Side-chain fit between an antibody Fv and a putative acetyltransferase

The starting design was an antibody Fv modelled against a putative acetyltransferase from Fructilactobacillus fructivorans. Every structure and every effect on binding described here was computed, and none was measured.

Target sequence: MADDEITIRAANSKDAAPLIKLMKQLSKESKNFTTDVQVDQLTAETEAQAIDAVNATGTNLIMVAVAGTKLIGVLSISQVAPTVGELGVAILSDYQDMGLGTYLIQEAIDWIANFSQLDELTLSVLKTNQGAFRLYKKLGFVVTGQDDHVIEMKMNIKKG

Starting design: VH: EVQLVESGGGLVQPGGSLRLSCAASGFNILYSNMHWVRQAPGKGLEWVASIDAYVGSTSYADSVKGRFTISADTSKNTAYLQMNSLRAEDTAVYYCARRPGFELVSPSPNRQLDYWGQGTLVTVSS VL: DIQMTQSPSSLSASVGDRVTITCRASQSIFSRLAWYQQKPGKAPKLLIYSASSLQSGVPSRFSGSRSGTDFTLTISSLQPEDFATYYCQQGYYLPATFGQGTKVEIK

Predicted structure:
């Protein structure tokens, strides 16, 4: 059947419960989602406040990909230095290979270029996630280091 | 300006308990990883524990697992270290420090500690 | 756990000297290496993050470099306020381990 239209937007406080649900599903699906996060400790109330506070900073960002009423992907930018953000992206496996990662990251780059004081993005990607690594390379990220498990990358962002 | 102020140190007997506080200002601990690092007299730095308040994740050094609990109260912008079953080797200055940013979907952490408090002394002695 | 082997444990130097301190990680930590300065009775202060990036407000005489698992902190021209103990710290793995420190003393 015709699928629901997929939209990409900044998260808001109404996304709190769906985002917790998304993060739980992502933790089940992927060894490539390797944060030390214990999602079971989150509540909708604390997450709602956290989302609003993050987006109000102008230097941190949470974006979501939405299919109908379902969150299917998430991107975060976390400020780690005055002009440097750390990027993370995770998409449900059923929705991978649809170009959603590209759209999420390009929207985030546009946000940085036009609305934030950040001028550099960094990220880490697991070597086992070759799909994400190729995507980052195509988007202009360059390798800054690696070991037998992880590749580190960065991109400088020109202000527009 | 970013400031971290520890409190709650003091003299305690072995087996006792103590709770340290780290009051933050100039930033919201919700967007930072908070860490405790200790330094025994005349010794080097030893990492103790960390918390990411956004996602509620905690981690501990093996030397303190099961005895210490890190927590955060974002409404008070304060991190805590509850120390139970204290031992003489826990005697140290305890610093709180922050790592800027939160880790929602980051597969690779970067744990540089850009601001530190002044430290609070914990002495465990009979 | 990752061992951070720092050398030397102490050194004596004069104002104006070039000082080099090294730190070796027991396995790859990429560039997740920080350098701290600590003066007696004070908290550590971040100097260098990500192996070679200078923290805001830190003088440009401080620099860091990486070659594989070997990391170097350099003070190009030692100043009187630079006599302190220096620590490296890896931040890639938990526990976030520190080197044992290098005390820089006046000659």

Numbering runs sequentially along each chain. Binder residues are marked heavy or light, and unmarked residues belong to the target.

CDR-H3 lay across the target's strands. Heavy F102 packed against V54, N60, I62 and S78, heavy L104 against M23, I62 and S76, and heavy V105 against F33, G88 and V89. Heavy L30, heavy Y31 and heavy Y54 met the helical stretch from E47 to T57. From CDR-L1, light F30 rested on D147, while light R32 formed a hydrogen bond to S124 and a salt bridge with E152.

1. Heavy L104V came out far behind the starting design in the prediction. The CDR-H3 leucine had reached target M23, I62 and S76, a largely nonpolar patch where helix and strands meet. With valine, the complex could not be placed reliably. A shorter side chain that branches close to the backbone probably failed to fill this site.

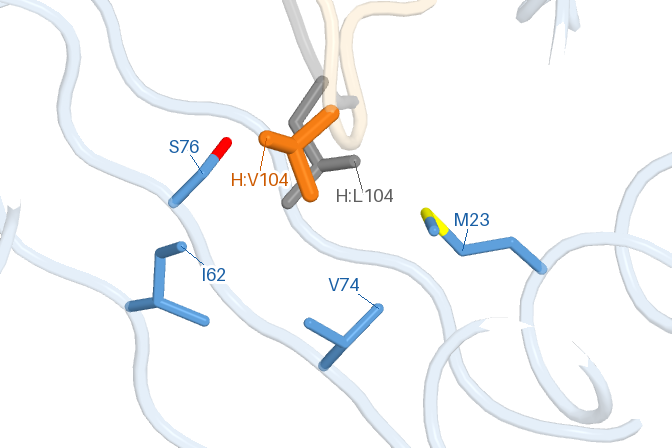
Heavy L104V is shown with target M23, I62, V74 and S76, with the old side chain in gray, the new one in orange and the target's residues in blue. Throughout, dashed lines are the polar contacts of just the one model drawn; a bond that most other predictions lack is treated as absent in the text.

2. Heavy S106F fell far behind the starting design in the prediction. The serine, also in CDR-H3, had only grazed target T35, and the variant gave no dependable binding geometry. The loop may have had no room for a phenyl ring, since a residue with little contact does not necessarily have free space around it.

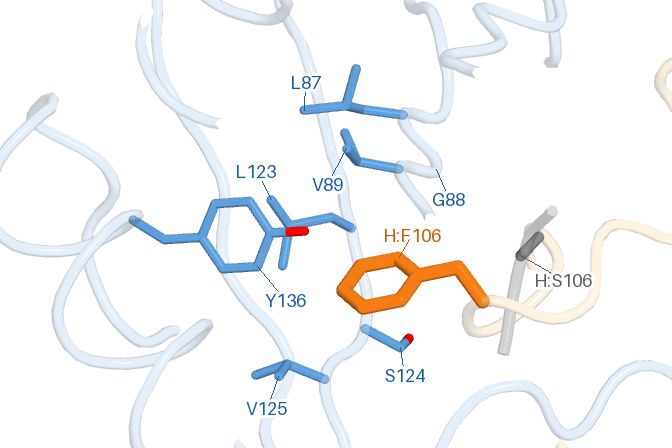
Heavy S106F is superimposed on the earlier design's pose, beside target L87, G88, V89, L123, S124, V125 and Y136.

3. With heavy G101T, the prediction put the variant far behind the starting design. This CDR-H3 glycine had lain in faint contact with target S78 and Q79, and no trustworthy pose emerged with threonine. An added side chain could have obstructed the approach to that strand or disfavored a backbone conformation open to glycine.

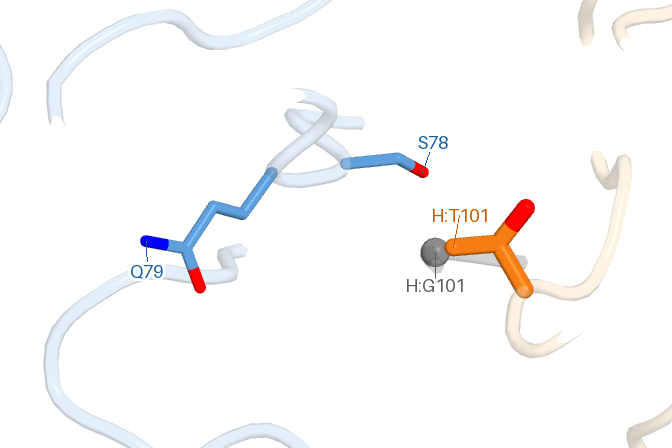
Heavy G101T is shown beside target S78 and Q79.

4. Heavy P107S finished about level with the starting design in the prediction and was not kept. The backbone hydrogen bond from this CDR-H3 position to target T34 survived, while packing on S124 gave way to a hydrogen bond with that residue's backbone. One modest contact apparently replaced another of similar worth.

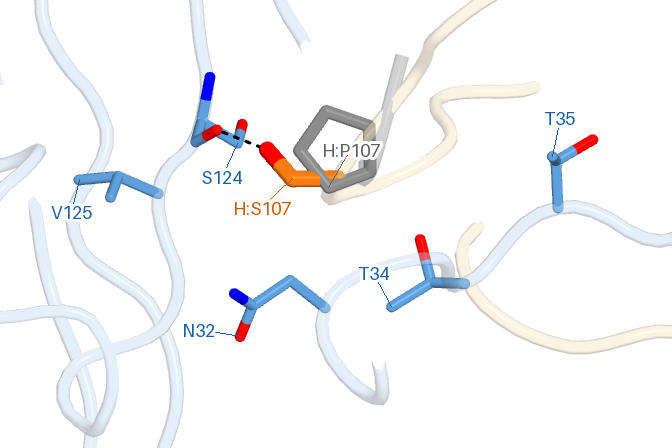
Heavy P107S appears among target N32, T34, T35, S124 and V125.

5. Light F30L came out ahead in the prediction and became the best design so far. Whereas phenylalanine had rested on target D147 alone, leucine packed against Q146, D147, V150 and E152. Heavy F102 also gained contact with S76. The smaller, more adaptable side chain seems to have settled better against V150 and the carbon portions of its polar neighbors than a flat ring did.

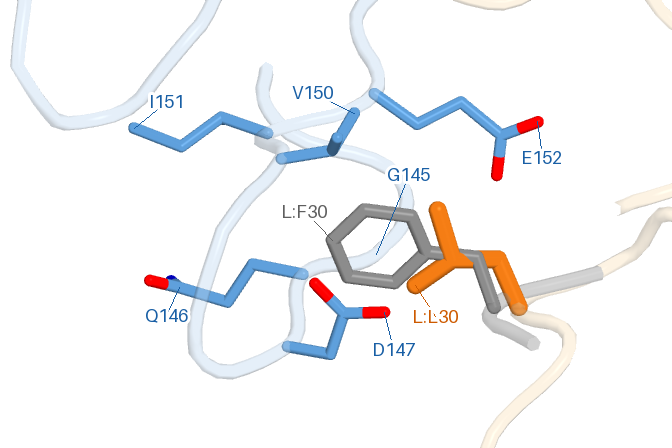
Light F30L is shown with target G145, Q146, D147, V150, I151 and E152.

6. Heavy P109K, made on the design carrying light F30L, left the prediction essentially unchanged and was set aside. The CDR-H3 proline had only brushed target E86, and lysine did no more than brush E86 and S124. Placing a positive charge near the glutamate produced no salt bridge, which may be why nothing was gained.

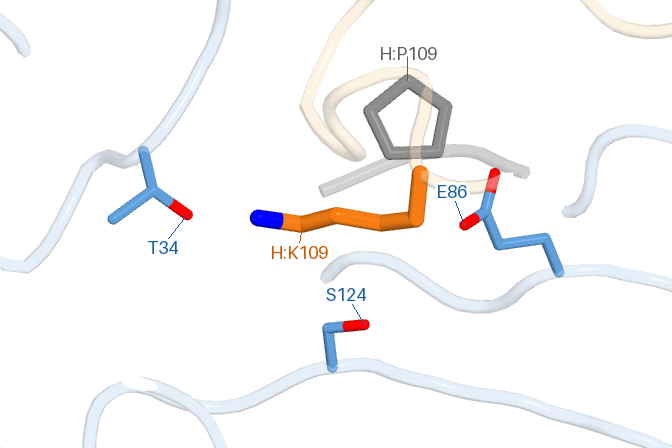
Heavy P109K is shown near target T34, E86 and S124.

7. Heavy L104T ended far behind the best design so far in the prediction. Leucine's packing against target M23, I62 and S76 disappeared, threonine found no lasting contact, and the binder shifted. Heavy Y54 lost its contact with V54, heavy F102 its contact with S76, and heavy S106 a hydrogen bond it had by then formed to E86. Together with the valine result, this suggested that the site needed leucine's reach, which short branched residues lacked whether polar or not.

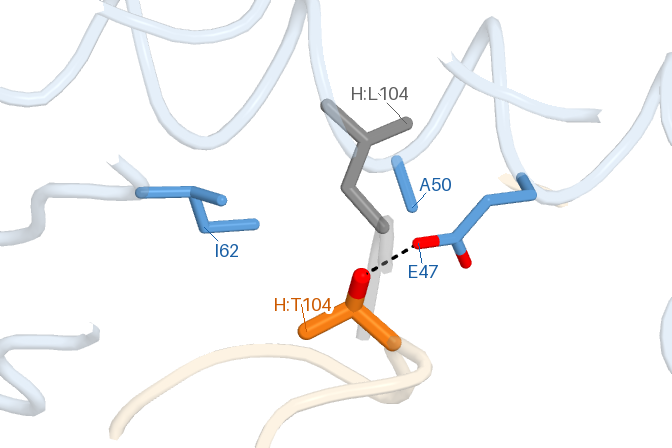
Heavy L104T is shown with the old binder laid onto the new pose, near target E47, A50 and I62.

8. The prediction placed light L30Q behind the best design so far, so leucine stayed. Glutamine kept the packing on target D147 and V150 and added a backbone hydrogen bond to D147, but gave up Q146 and E152. Elsewhere, salt bridges appeared from heavy R99 to E86 and from light R66 to D147, while heavy S106 lost its bond to E86. The new polar contacts apparently did not make up for these losses.

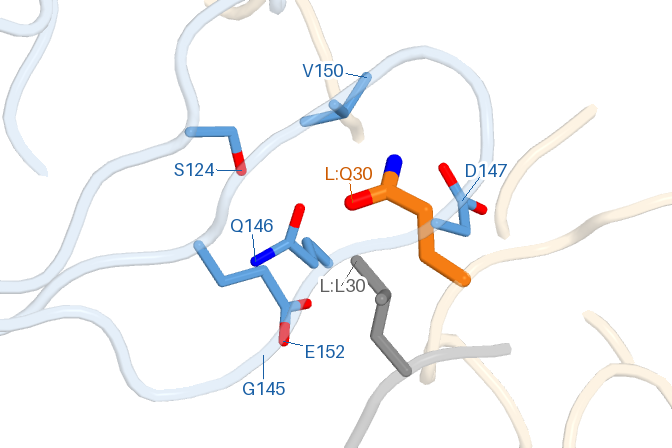
Light L30Q appears with target S124, G145, Q146, D147, V150 and E152.

9. Heavy P107N roughly tied with the best design so far in the prediction and was not carried forward. Proline, which in that design packed on target S124 and L126, gave way to a hydrogen bond with the S124 backbone. Heavy V105 gained contact with V74, and heavy L30 lost contact with A53. As with serine, a small polar residue seemed an even exchange here.

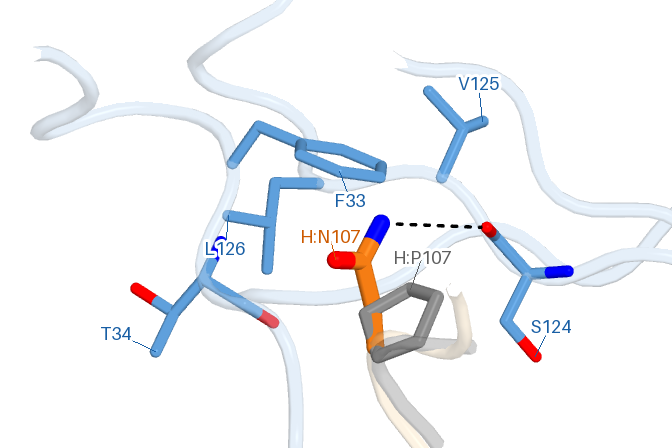
Heavy P107N is shown among target F33, T34, S124, V125 and L126.

10. Light R32Y moved ahead in the prediction and joined light F30L in the best design so far. Arginine's hydrogen bond to target S124 and salt bridge with E152 were replaced by a tyrosine that both hydrogen-bonded to E152 and packed against it. Heavy S108 took over from heavy S106 in bonding to E86, and heavy F102 lost contact with S76. Tyrosine may have suited this strand glutamate by offering a polar partner and a packing surface without the cost of stripping water from a charged arginine.

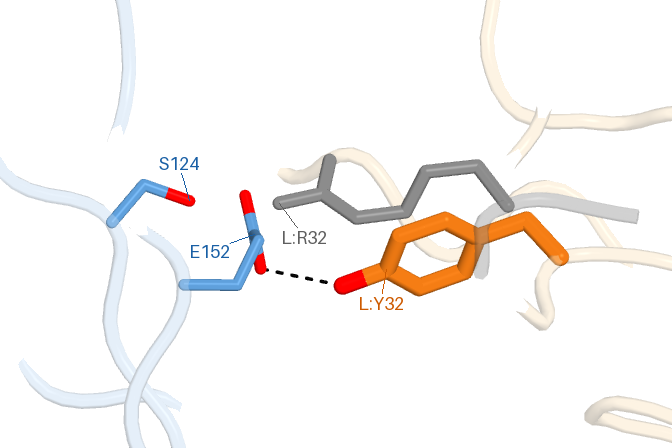
Light R32Y is shown beside target S124 and E152.

11. Heavy Y31W came out far behind the new best design in the prediction. In CDR-H1, tyrosine had packed on A53 and T57 of the target helix, and tryptophan kept both and added V54. However, heavy Q112 lost a hydrogen bond to the V80 backbone, and light Y49 lost its packing on A81. The local contacts did not explain the setback, but the larger ring may have eased the binder away from these other sites.

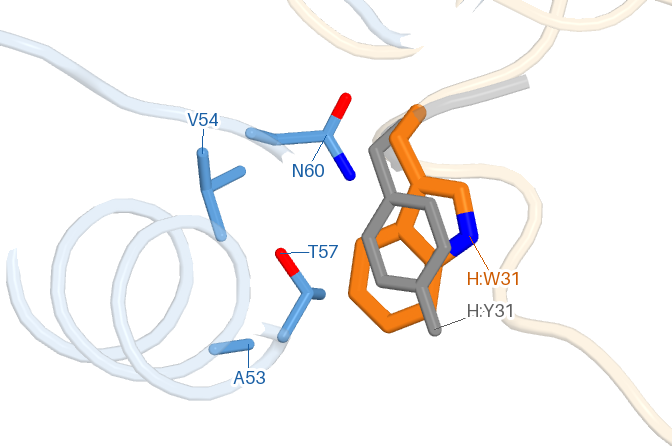
Heavy Y31W appears with target A53, V54, T57 and N60.

12. With heavy S108T, the variant trailed the best design so far in the prediction. The CDR-H3 serine had hydrogen-bonded to target E86. Threonine instead made backbone hydrogen bonds to T34 and S124, bonded to S124 through its side chain and packed on V150. Light L30 gained contact with V150 and light S31 a hydrogen bond to E152, but light Y32 lost both its bond and its packing there. The added methyl group seems to have traded well-suited contacts for less useful ones.

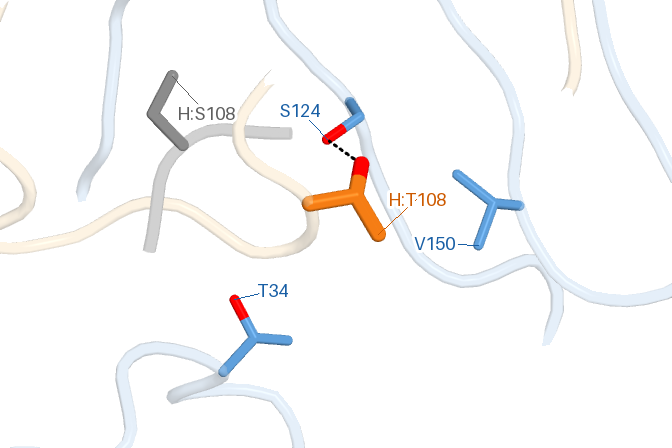
Heavy S108T is shown with the old binder laid onto the new pose, beside target T34, S124 and V150.

13. Heavy G101S landed far behind the best design so far in the prediction. The glycine by now shared a backbone-to-backbone hydrogen bond with target Q79, and the serine variant could not be positioned with confidence. Since serine fared badly just as threonine had, even a small side chain was probably too much for this close approach or for the loop's conformation.

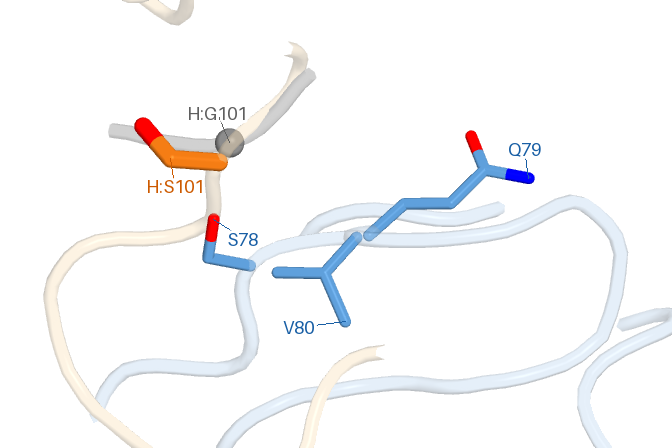
Heavy G101S is superimposed on the earlier design's pose, next to target S78, Q79 and V80.

14. Heavy V55T came out neither ahead nor behind in the prediction, and valine was retained. This CDR-H2 residue had made only glancing contact with target Q38, and threonine just skimmed T35 and Q38. A hydroxyl in place of a methyl group presumably mattered little at the rim of the interface.

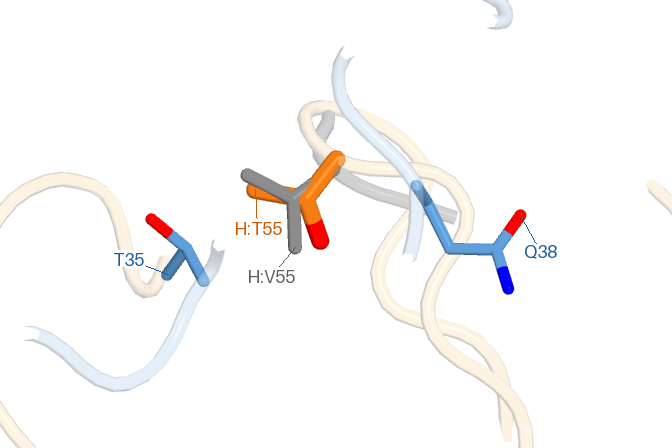
Heavy V55T is shown near target T35 and Q38.

15. Light Y49V dropped far behind the best design so far in the prediction. Although a framework residue, the tyrosine had packed on A81 in a target loop, and valine kept no stable contact. Heavy Q112 also lost its bond to the V80 backbone, while heavy F102 gained packing on S76 and light S31 a hydrogen bond to E152. The same losses at V80 and A81 had accompanied heavy Y31W, which suggested that this patch was an important anchor.

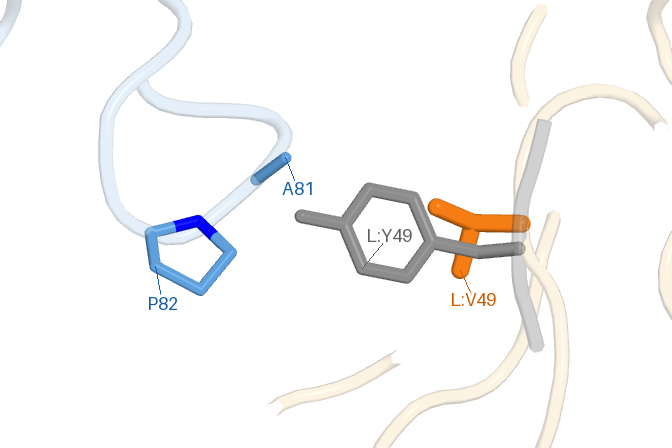
Light Y49V is shown beside target A81 and P82.

The best design overall was variant 10, carrying light F30L and light R32Y with an unchanged heavy chain. It came out far ahead of the starting design in the prediction, although its interface was modelled with only moderate confidence.

Final design: VH: EVQLVESGGGLVQPGGSLRLSCAASGFNILYSNMHWVRQAPGKGLEWVASIDAYVGSTSYADSVKGRFTISADTSKNTAYLQMNSLRAEDTAVYYCARRPGFELVSPSPNRQLDYWGQGTLVTVSS VL: DIQMTQSPSSLSASVGDRVTITCRASQSILSYLAWYQQKPGKAPKLLIYSASSLQSGVPSRFSGSRSGTDFTLTISSLQPEDFATYYCQQGYYLPATFGQGTKVEIK

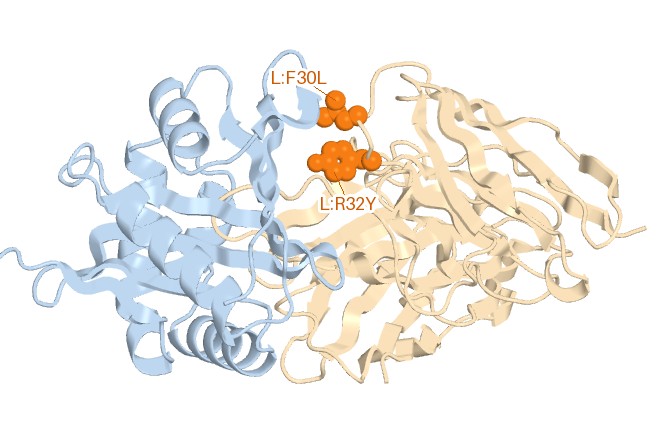
The whole final complex is shown with the target in pale blue, the binder in pale orange and the side chains from light F30L and light R32Y as orange spheres.

For this target, the predictions favored a CDR-H3 lying close against the strands, with glycine at heavy 101 beside Q79 and leucine at heavy 104 reaching M23, I62 and S76. Serine was preferred to phenylalanine at heavy 106, and to threonine at heavy 108, where it bonded to E86. Heavy Y54, heavy F102 and heavy V105 supplied further packing but were never varied. Around target E152, the predictions preferred an aliphatic leucine at light 30 to an aromatic or amide side chain, and a tyrosine able to pack and hydrogen-bond at light 32 to arginine. They also favored holding V80 and A81 through heavy Q112 and light Y49.

The changes to avoid, by the same predictions, were a side chain at heavy 101, short branched residues at heavy 104 or light 49, and added aromatic bulk at heavy 31 or heavy 106. Heavy positions 55, 107 and 109 tolerated the mutations tried without benefit. New contacts alone were a poor guide to predicted binding when established ones were lost elsewhere.